Biochemist: What is the target, and where does the binder sit?

Structural biologist: It is a bacterial DUF1064 domain-containing protein, and the binder, a nanobody, is modelled against a patch of strands and loops. Every structure and binding outcome here is computed rather than measured.

Biochemist: The target sequence is: MQPGQEKRSKYGNKPTVVDGVRFDSKKEARYFEDLKRRKAAGEVWYWLRQVPLHLPGGTRYVVDFLVFFKDPERDPEYVDVKGKQTEVFRVKRREVEAAYPVRIQCV

The starting nanobody is: QVQLVESGGGLVQVGGSLRLSCVVSGSVSSNYVIGWYRQAPGKRREMVADILANGEAIYAGSVKGRFTISRDNAKKTSYLQMNNVKPEDTGVYYCRLVFGRIYWGQGTQVTVSS

Here is the predicted structure of the unmutated complex.
């Protein structure tokens, strides 16, 4: 089991399973594999999947990964994998970046 | 704005126990990650423990089994229970909160003496 919590994915009609975790797309699964390599290399400490960020007015934006680094001074990375991008997510991403001092990385 | 205030630091004898508290104030929802980090003299700040909004905890190997992190979301407070302390636990302990960005407290000194 990976550190952090398993979260269900919203999209995909061909699930990909890695280490018992189900993903909506091959692209998301590849990013998950990259995180494992970066953890083994000592860069990444742990990550969370499917993390909600709350917006004014009670809506929320769900990022695919929130990545924490072993260097405690390094800001965490908020990551969306492009294979899940819809118009609704694009609008909400712009709202999140306007409301919070973060930049969503699209991979 | 978000502020973090640590308390509970001080002098503790080897093998003893100490409990640190970190009070969060300001406008944040309860889905933040909060944790404890420490810095010994002449060393880089290192991870001690993080606790997620759902109560899951992540520990550095050097403190696992001796320290317990917890949180009370209603009080916006994180606790670090330090048991069986060792001289190498001496340092400044910082509360760290992650919600969009990193927020740090000013730190509280823990000194382990024999």
């Amino acid at each position: 089991m990976q550190p952090g919590q398993e979260k269900r994915s919203k999209y995909g009609n061909k699930p990909t399973v890695v280490d018992g975790v189900r993903f909506d797309s091959k692209k998301e699964a590849r990013y998950f594999e990259d995180l494992k390599r970066r953890k083994a290399a000592g860069e990444v400490w742990y990550w969370l999947r499917q993390v909600p960020l709350h917006l004014p007015g009670g809506t929320r934006y769900v990022v695919d990964f929130l990545v924490f680094f072993k260097d405690p001074e390094r800001d965490p990375e908020y990551v969306d994998v492009k294979g899940k991008q819809t118009e609704v997510f694009r609008v909400k991403r712009r709202e999140v970046e306007a409301a919070y001092p973060v930049r969503i990385q699209c991979v | 704005q978000v502020q973090l205030v640590e308390s509970g630091g001080g002098l503790v004898q080897v093998g003893g126990s100490l409990r640190l508290s970190c009070v969060v104030s300001g406008s944040v929802s309860s889905n933040y990650v909060i944790g404890w980090y420490r810095q010994a003299p002449g060393k880089r700040r290192e991870m001690v423990a993080d606790i997620l909004a759902n109560g899951e905890a992540i520990y550095a190997g050097s403190v696992k089994g001796r320290f317990t992190i917890s949180r009370d979301n209603a009080k916006k407070t994180s606790y670090l229970q330090m048991n069986n302390v060792k001289p190498e636990d001496t340092g400044v302990y910082y509360c760290r909160l992650v919600f969009g960005r990193i927020y740090w407290g000013q730190g509280t000194q823990v000194t382990v003496s024999s």

Numbering runs sequentially along each chain, without an antibody scheme. Each mutant is compared with the working design, the best so far. Is p.Asp50Pro with p.Arg96Leu likely to make the binder stickier?

Structural biologist: No, likely far less sticky. Originally, Asp50 in CDR2 hydrogen-bonds to target Tyr46, and Arg96 in CDR3 to the backbone of target Pro72. Neither new side chain can make such bonds, and no reliable pose emerges. The mutations' effects cannot be separated here.

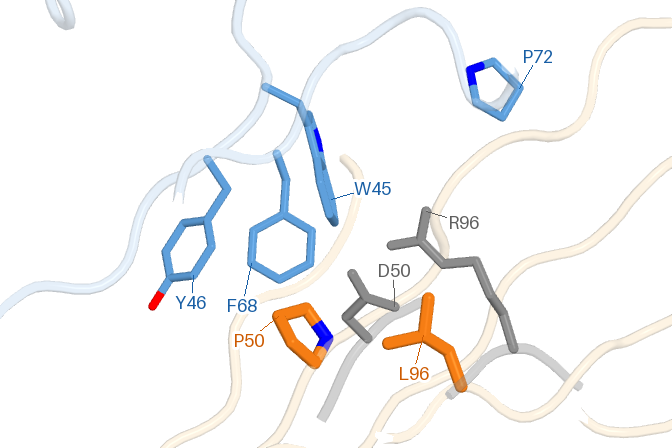
Mutations p.Asp50Pro and p.Arg96Leu, with old side chains gray, new ones orange, and target Trp45, Tyr46, Phe68 and Pro72 blue. These views use one predicted model apiece and draw its polar contacts as dashes; only those that persist from model to model count as bonds in the text.

Biochemist: Is p.Ser29Asn predicted to strengthen or weaken binding?

Structural biologist: Neither; predicted binding stays about the same. Ser29 in CDR1 has no stable partner, and asparagine only grazes target Tyr100. Binder Asn31 gains contact with target His54, while Arg96 loses its hydrogen bond.

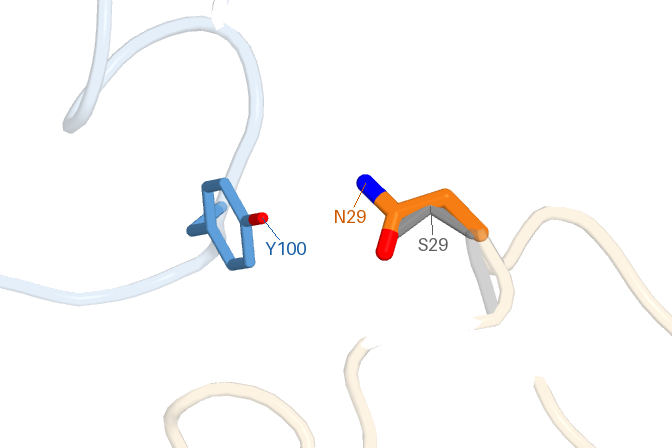
Mutation p.Ser29Asn near target Tyr100, with the old binder overlaid on the new pose.

Biochemist: Would you estimate that p.Asp50Glu with p.Leu52Ile improves, impairs or maintains binding?

Structural biologist: It likely maintains it. The longer Glu50 trades the bond to target Tyr46 for packing against Trp45. Binder residue 52, also in CDR2, moves from target Leu48 to Tyr46, which binder Ile58 releases. The new packing may offset the losses.

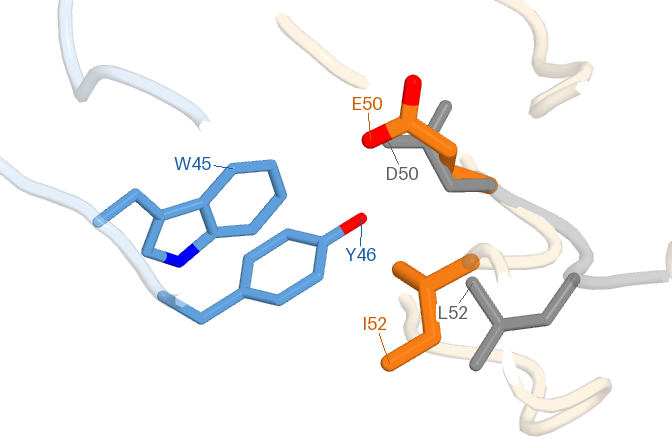
Mutations p.Leu52Ile and p.Asp50Glu near target Trp45 and Tyr46, with the old binder overlaid on the new pose.

Biochemist: What affinity change is expected for p.Leu52Gly with p.Ile102Leu?

Structural biologist: A predicted decrease. Glycine has no side chain to cover target Leu48. In CDR3, Leu102 keeps target Pro76 but exchanges Asp75 for Glu73 and Arg74, and binder Arg101 leaves target Pro101. Either mutation could be responsible.

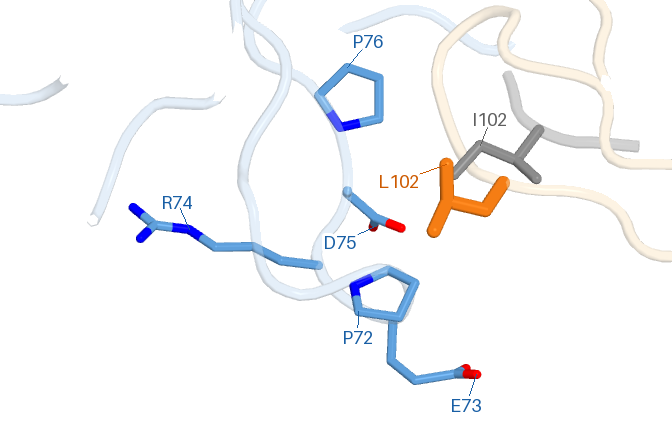
Mutation p.Ile102Leu beside target residues Pro72 through Pro76.

Biochemist: Is p.Arg101Leu likely to make the binder stickier?

Structural biologist: No, likely less sticky. Leucine rests against target Pro101, as arginine does, but binder Arg96 loses its hydrogen bond. That bond also disappears with p.Ser29Asn at no apparent cost, so the contacts don't fully explain this.

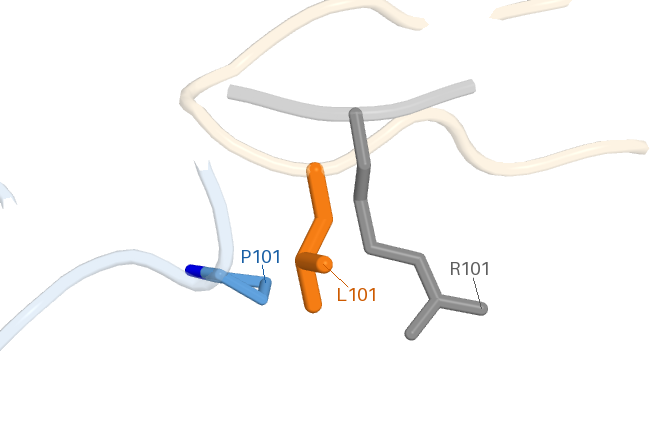
Mutation p.Arg101Leu beside target Pro101.

Biochemist: Should p.Arg96Ile strengthen or weaken binding?

Structural biologist: It is predicted to weaken it greatly. The long, charged arginine donates a hydrogen bond to the target's Pro72 backbone. Short, nonpolar isoleucine cannot, and the binder is no longer placed with confidence. This mutation alone suggests that Arg96 matters, perhaps for more than that bond.

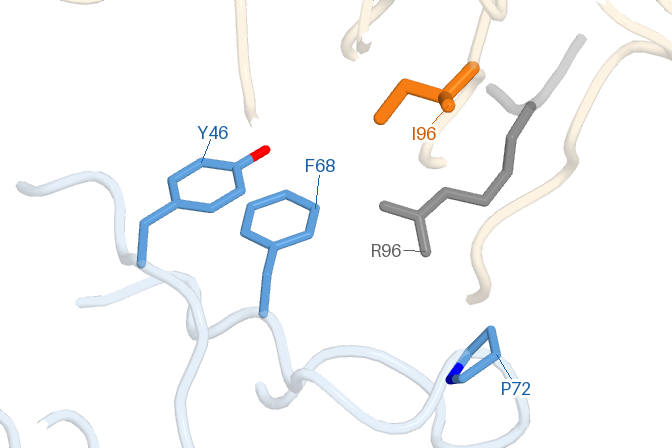
Mutation p.Arg96Ile with target Tyr46, Phe68 and Pro72.

Biochemist: What is your estimate for p.Glu56Ile?

Structural biologist: It likely maintains binding. Glu56 in CDR2 has no lasting contact, whereas isoleucine reaches target Pro3, and binder Asn31 picks up target His54. Packing near the target's possibly flexible N-terminus may be worth little.

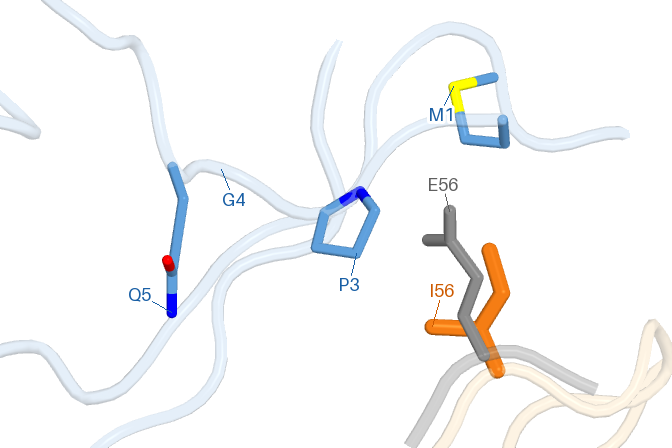
Mutation p.Glu56Ile with target Met1, Pro3, Gly4 and Gln5.

Biochemist: How is affinity expected to change with p.Ile58Trp?

Structural biologist: It is expected to fall. Ile58 in CDR2 lies against target Trp45 and Tyr46, but tryptophan finds no steady partner. The pose shifts, and binder Asn31 and Arg96 lose their bonds to the backbones of target Pro52 and Pro72. The indole is probably too bulky here.

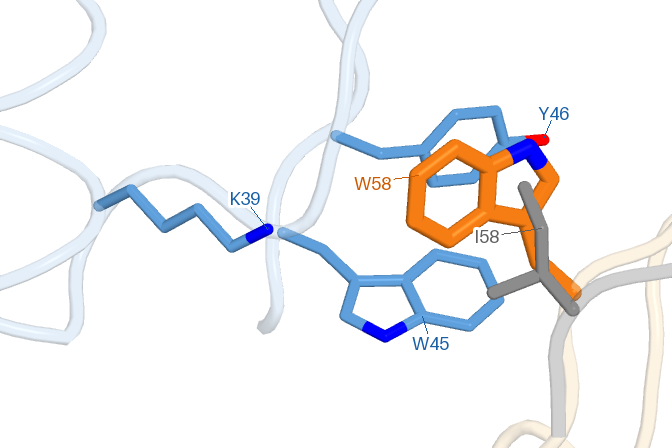
Mutation p.Ile58Trp with target Lys39, Trp45 and Tyr46.

Biochemist: Would p.Asp50Asn with p.Phe99Tyr make it stickier?

Structural biologist: No, likely less sticky. Uncharged Asn50 leans on target Trp45 instead of bonding to Tyr46. In CDR3, Tyr99 meets target Tyr100, as phenylalanine does. The lost bond is a plausible cause, but the added hydroxyl could also contribute.

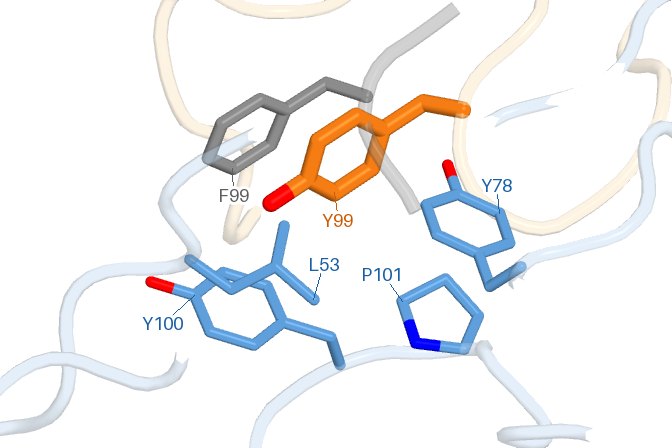
Mutation p.Phe99Tyr with target Leu53, Tyr78, Tyr100 and Pro101.

Biochemist: Is p.Glu56His with p.Arg96Pro predicted to strengthen or weaken binding?

Structural biologist: Predicted to weaken it sharply. No trustworthy pose remains. Binder Glu56 has no regular contact to lose, whereas proline removes the arginine that reaches target Pro72 and may distort the base of CDR3. Given p.Arg96Ile, I suspect position 96.

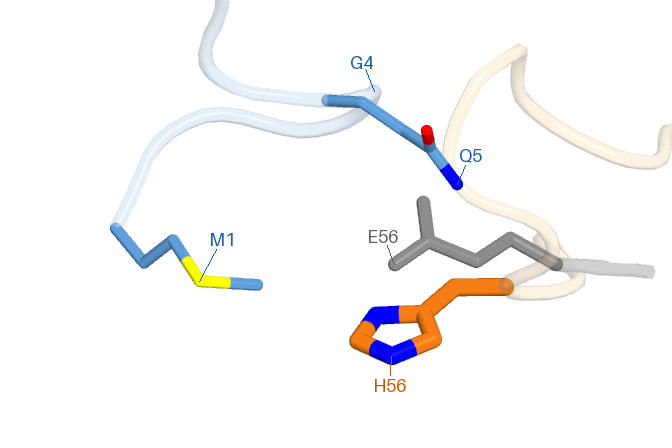
Mutation p.Glu56His, overlaid on the earlier design's pose, with target Met1, Gly4 and Gln5.

Biochemist: Does p.Asp50Met improve, impair or maintain binding?

Structural biologist: It likely impairs it. Methionine gives up the hydrogen bond and packing with target Tyr46 without settling elsewhere, and binder Ile58 loses target Trp45. A carboxylate seems to suit this spot better than a long nonpolar chain.

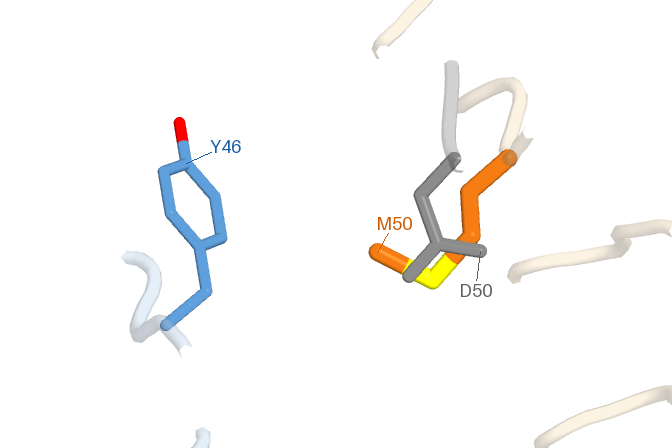
Mutation p.Asp50Met beside target Tyr46.

Biochemist: What is the expected affinity change for p.Leu52Tyr with p.Arg96Leu?

Structural biologist: A large predicted decrease. The original residues touch target Leu48 and Pro72, respectively, but the mutant's placement is too uncertain to read contacts. Losing Arg96 could suffice, so this says little about tyrosine.

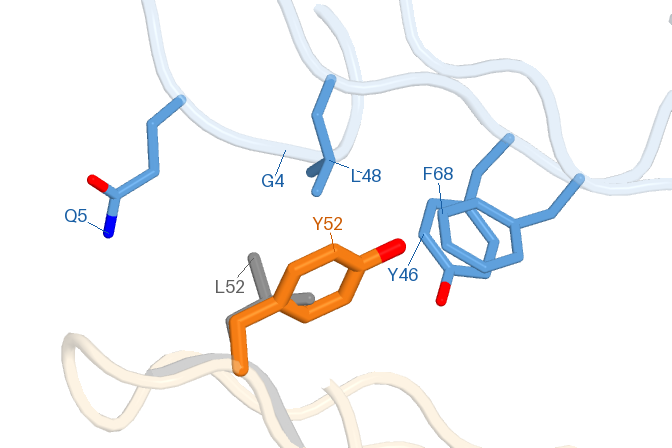
Mutation p.Leu52Tyr, overlaid on the earlier design's pose, with target Tyr46, Leu48 and Phe68.

Biochemist: Is p.Leu52Pro with p.Tyr59Arg likely to make it stickier?

Structural biologist: Yes, likely stickier, and both mutations enter the working design. The binder's new Pro52 keeps leucine's contact with target Leu48, and its ring may stiffen CDR2. Binder Tyr59 only brushes target Trp45, and Arg59 has no consistent partner. The contacts don't explain the gain, and neither mutation can be credited alone.

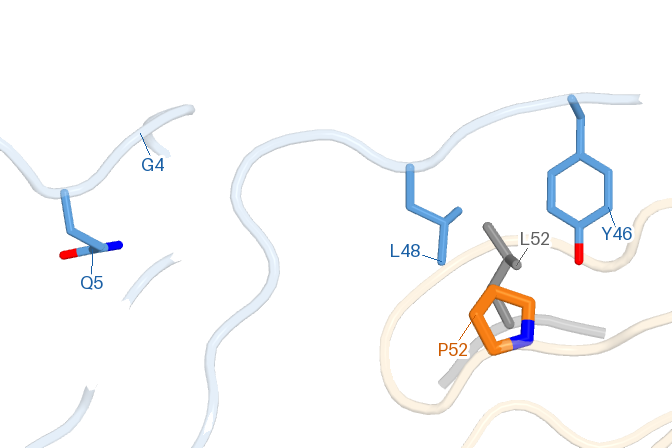
Mutation p.Leu52Pro with target Gly4, Gln5, Tyr46 and Leu48.

Biochemist: Should p.Asn31Asp with p.Gly100Asp strengthen or weaken binding?

Structural biologist: The prediction is much weaker binding, without a dependable pose. In the working design, Asn31 in CDR1 bonds to the backbone of target Pro52, and the backbone of Gly100 in CDR3 bonds to target Tyr78. Aspartate lacks asparagine's donor group and may crowd the glycine's space; either could hurt.

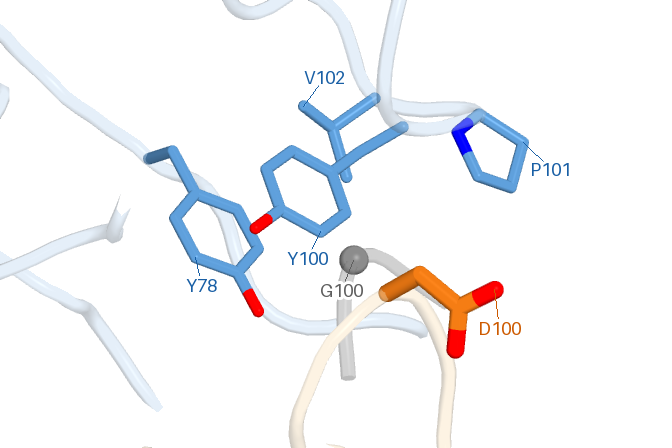
Mutation p.Gly100Asp with target Tyr78, Tyr100, Pro101 and Val102.

Biochemist: And your estimate for p.Arg96Asn?

Structural biologist: It likely impairs binding severely, and no convincing pose is found. Asparagine can donate hydrogen bonds, but lacks arginine's charge and its reach toward target Pro72. Polarity alone appears insufficient.

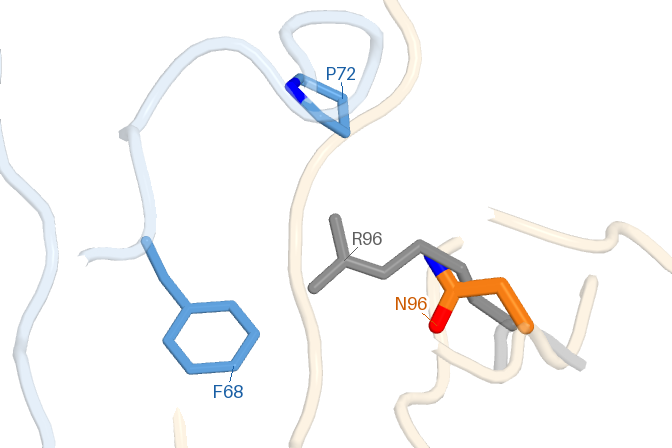
Mutation p.Arg96Asn, overlaid on the earlier design's pose, with target Phe68 and Pro72.

Biochemist: What affinity change do you expect from p.Ile102Trp?

Structural biologist: A large computed drop. Binder Ile102 sits against target Pro76. Tryptophan keeps that contact and adds target Pro72, but binder Arg96 loses its bond there. The large ring may intrude on space the arginine needs.

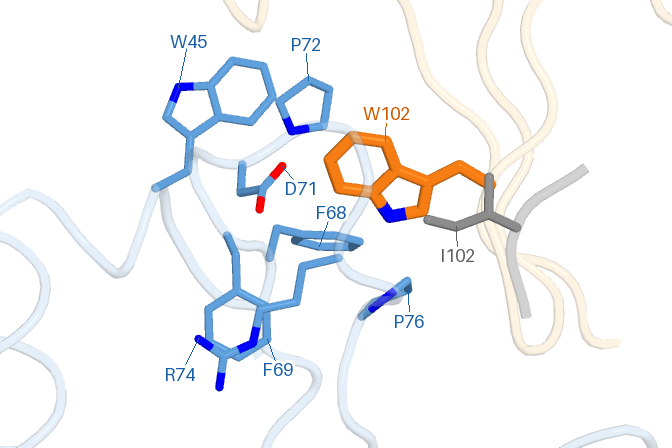
Mutation p.Ile102Trp with target residues including Phe68, Pro72 and Pro76.

Biochemist: Is p.Phe99His likely to make the binder stickier?

Structural biologist: Yes, likely stickier, so it joins the working design. Histidine preserves the ring packing against target Tyr100. Binder Asn31 gains a hydrogen bond to that tyrosine, while binder Arg101 lets go of target Pro101. The smaller, polar ring may leave room for the new bond.

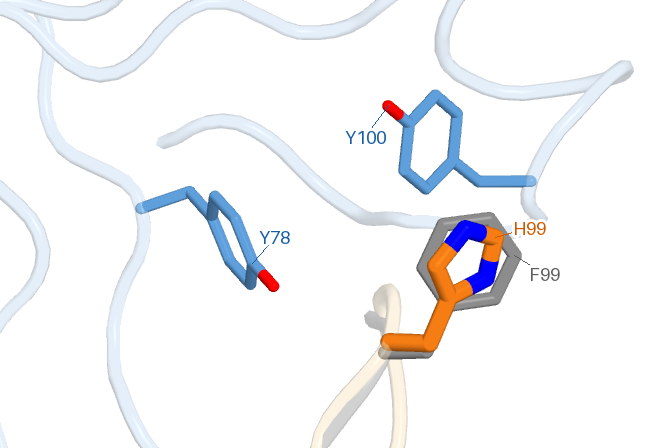
Mutation p.Phe99His with target Tyr78 and Tyr100.

Biochemist: Which design is best overall?

Structural biologist: The one carrying p.Leu52Pro, p.Tyr59Arg and p.Phe99His. Its predicted binding is far better than the starting design's, with moderate confidence in the interface. Its sequence is: QVQLVESGGGLVQVGGSLRLSCVVSGSVSSNYVIGWYRQAPGKRREMVADIPANGEAIRAGSVKGRFTISRDNAKKTSYLQMNNVKPEDTGVYYCRLVHGRIYWGQGTQVTVSS

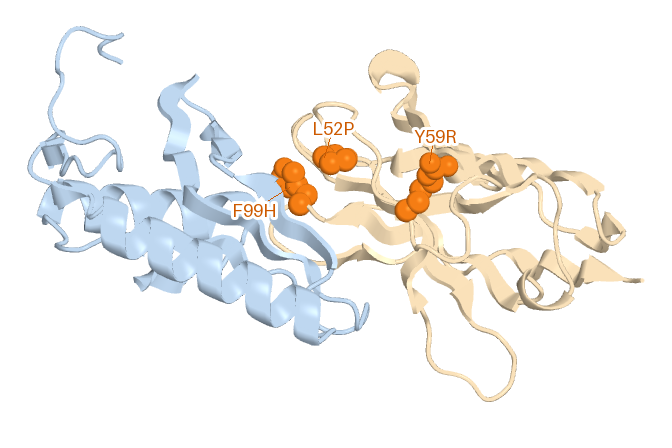
The final complex, with the target pale blue, the binder pale orange and the changed side chains as orange spheres.

Biochemist: So what does this target want from a binder?

Structural biologist: Above all, the predictions favor arginine at binder position 96, reaching the target's Pro72 backbone; every mutant replacing it fares far worse. The framework grips the same loop: binder Tyr37 and Trp104 lie against Pro72, while Arg44 and Arg45 form salt bridges with target Asp71 and Glu73. Binder Val33 and Val98 cover target Phe68. These framework residues and valines go unvaried, so their importance is inferred from contacts.

Facing target Trp45, Tyr46 and Leu48, the predictions favor an acidic residue at binder position 50, isoleucine at 58, and a compact nonpolar residue at 52, with proline doing best when accompanied by Arg59. Around target Tyr78 and Tyr100, they favor binder His99, with the amide of Asn31 and the backbone of Gly100 supplying hydrogen bonds. They also favor keeping binder Ile102 against target Pro76.

They argue against tryptophan at binder position 58 or 102, methionine at 50, leucine at 101, and paired aspartates at 31 and 100. Extra peripheral contacts from positions 29 and 56 bring no predicted gain.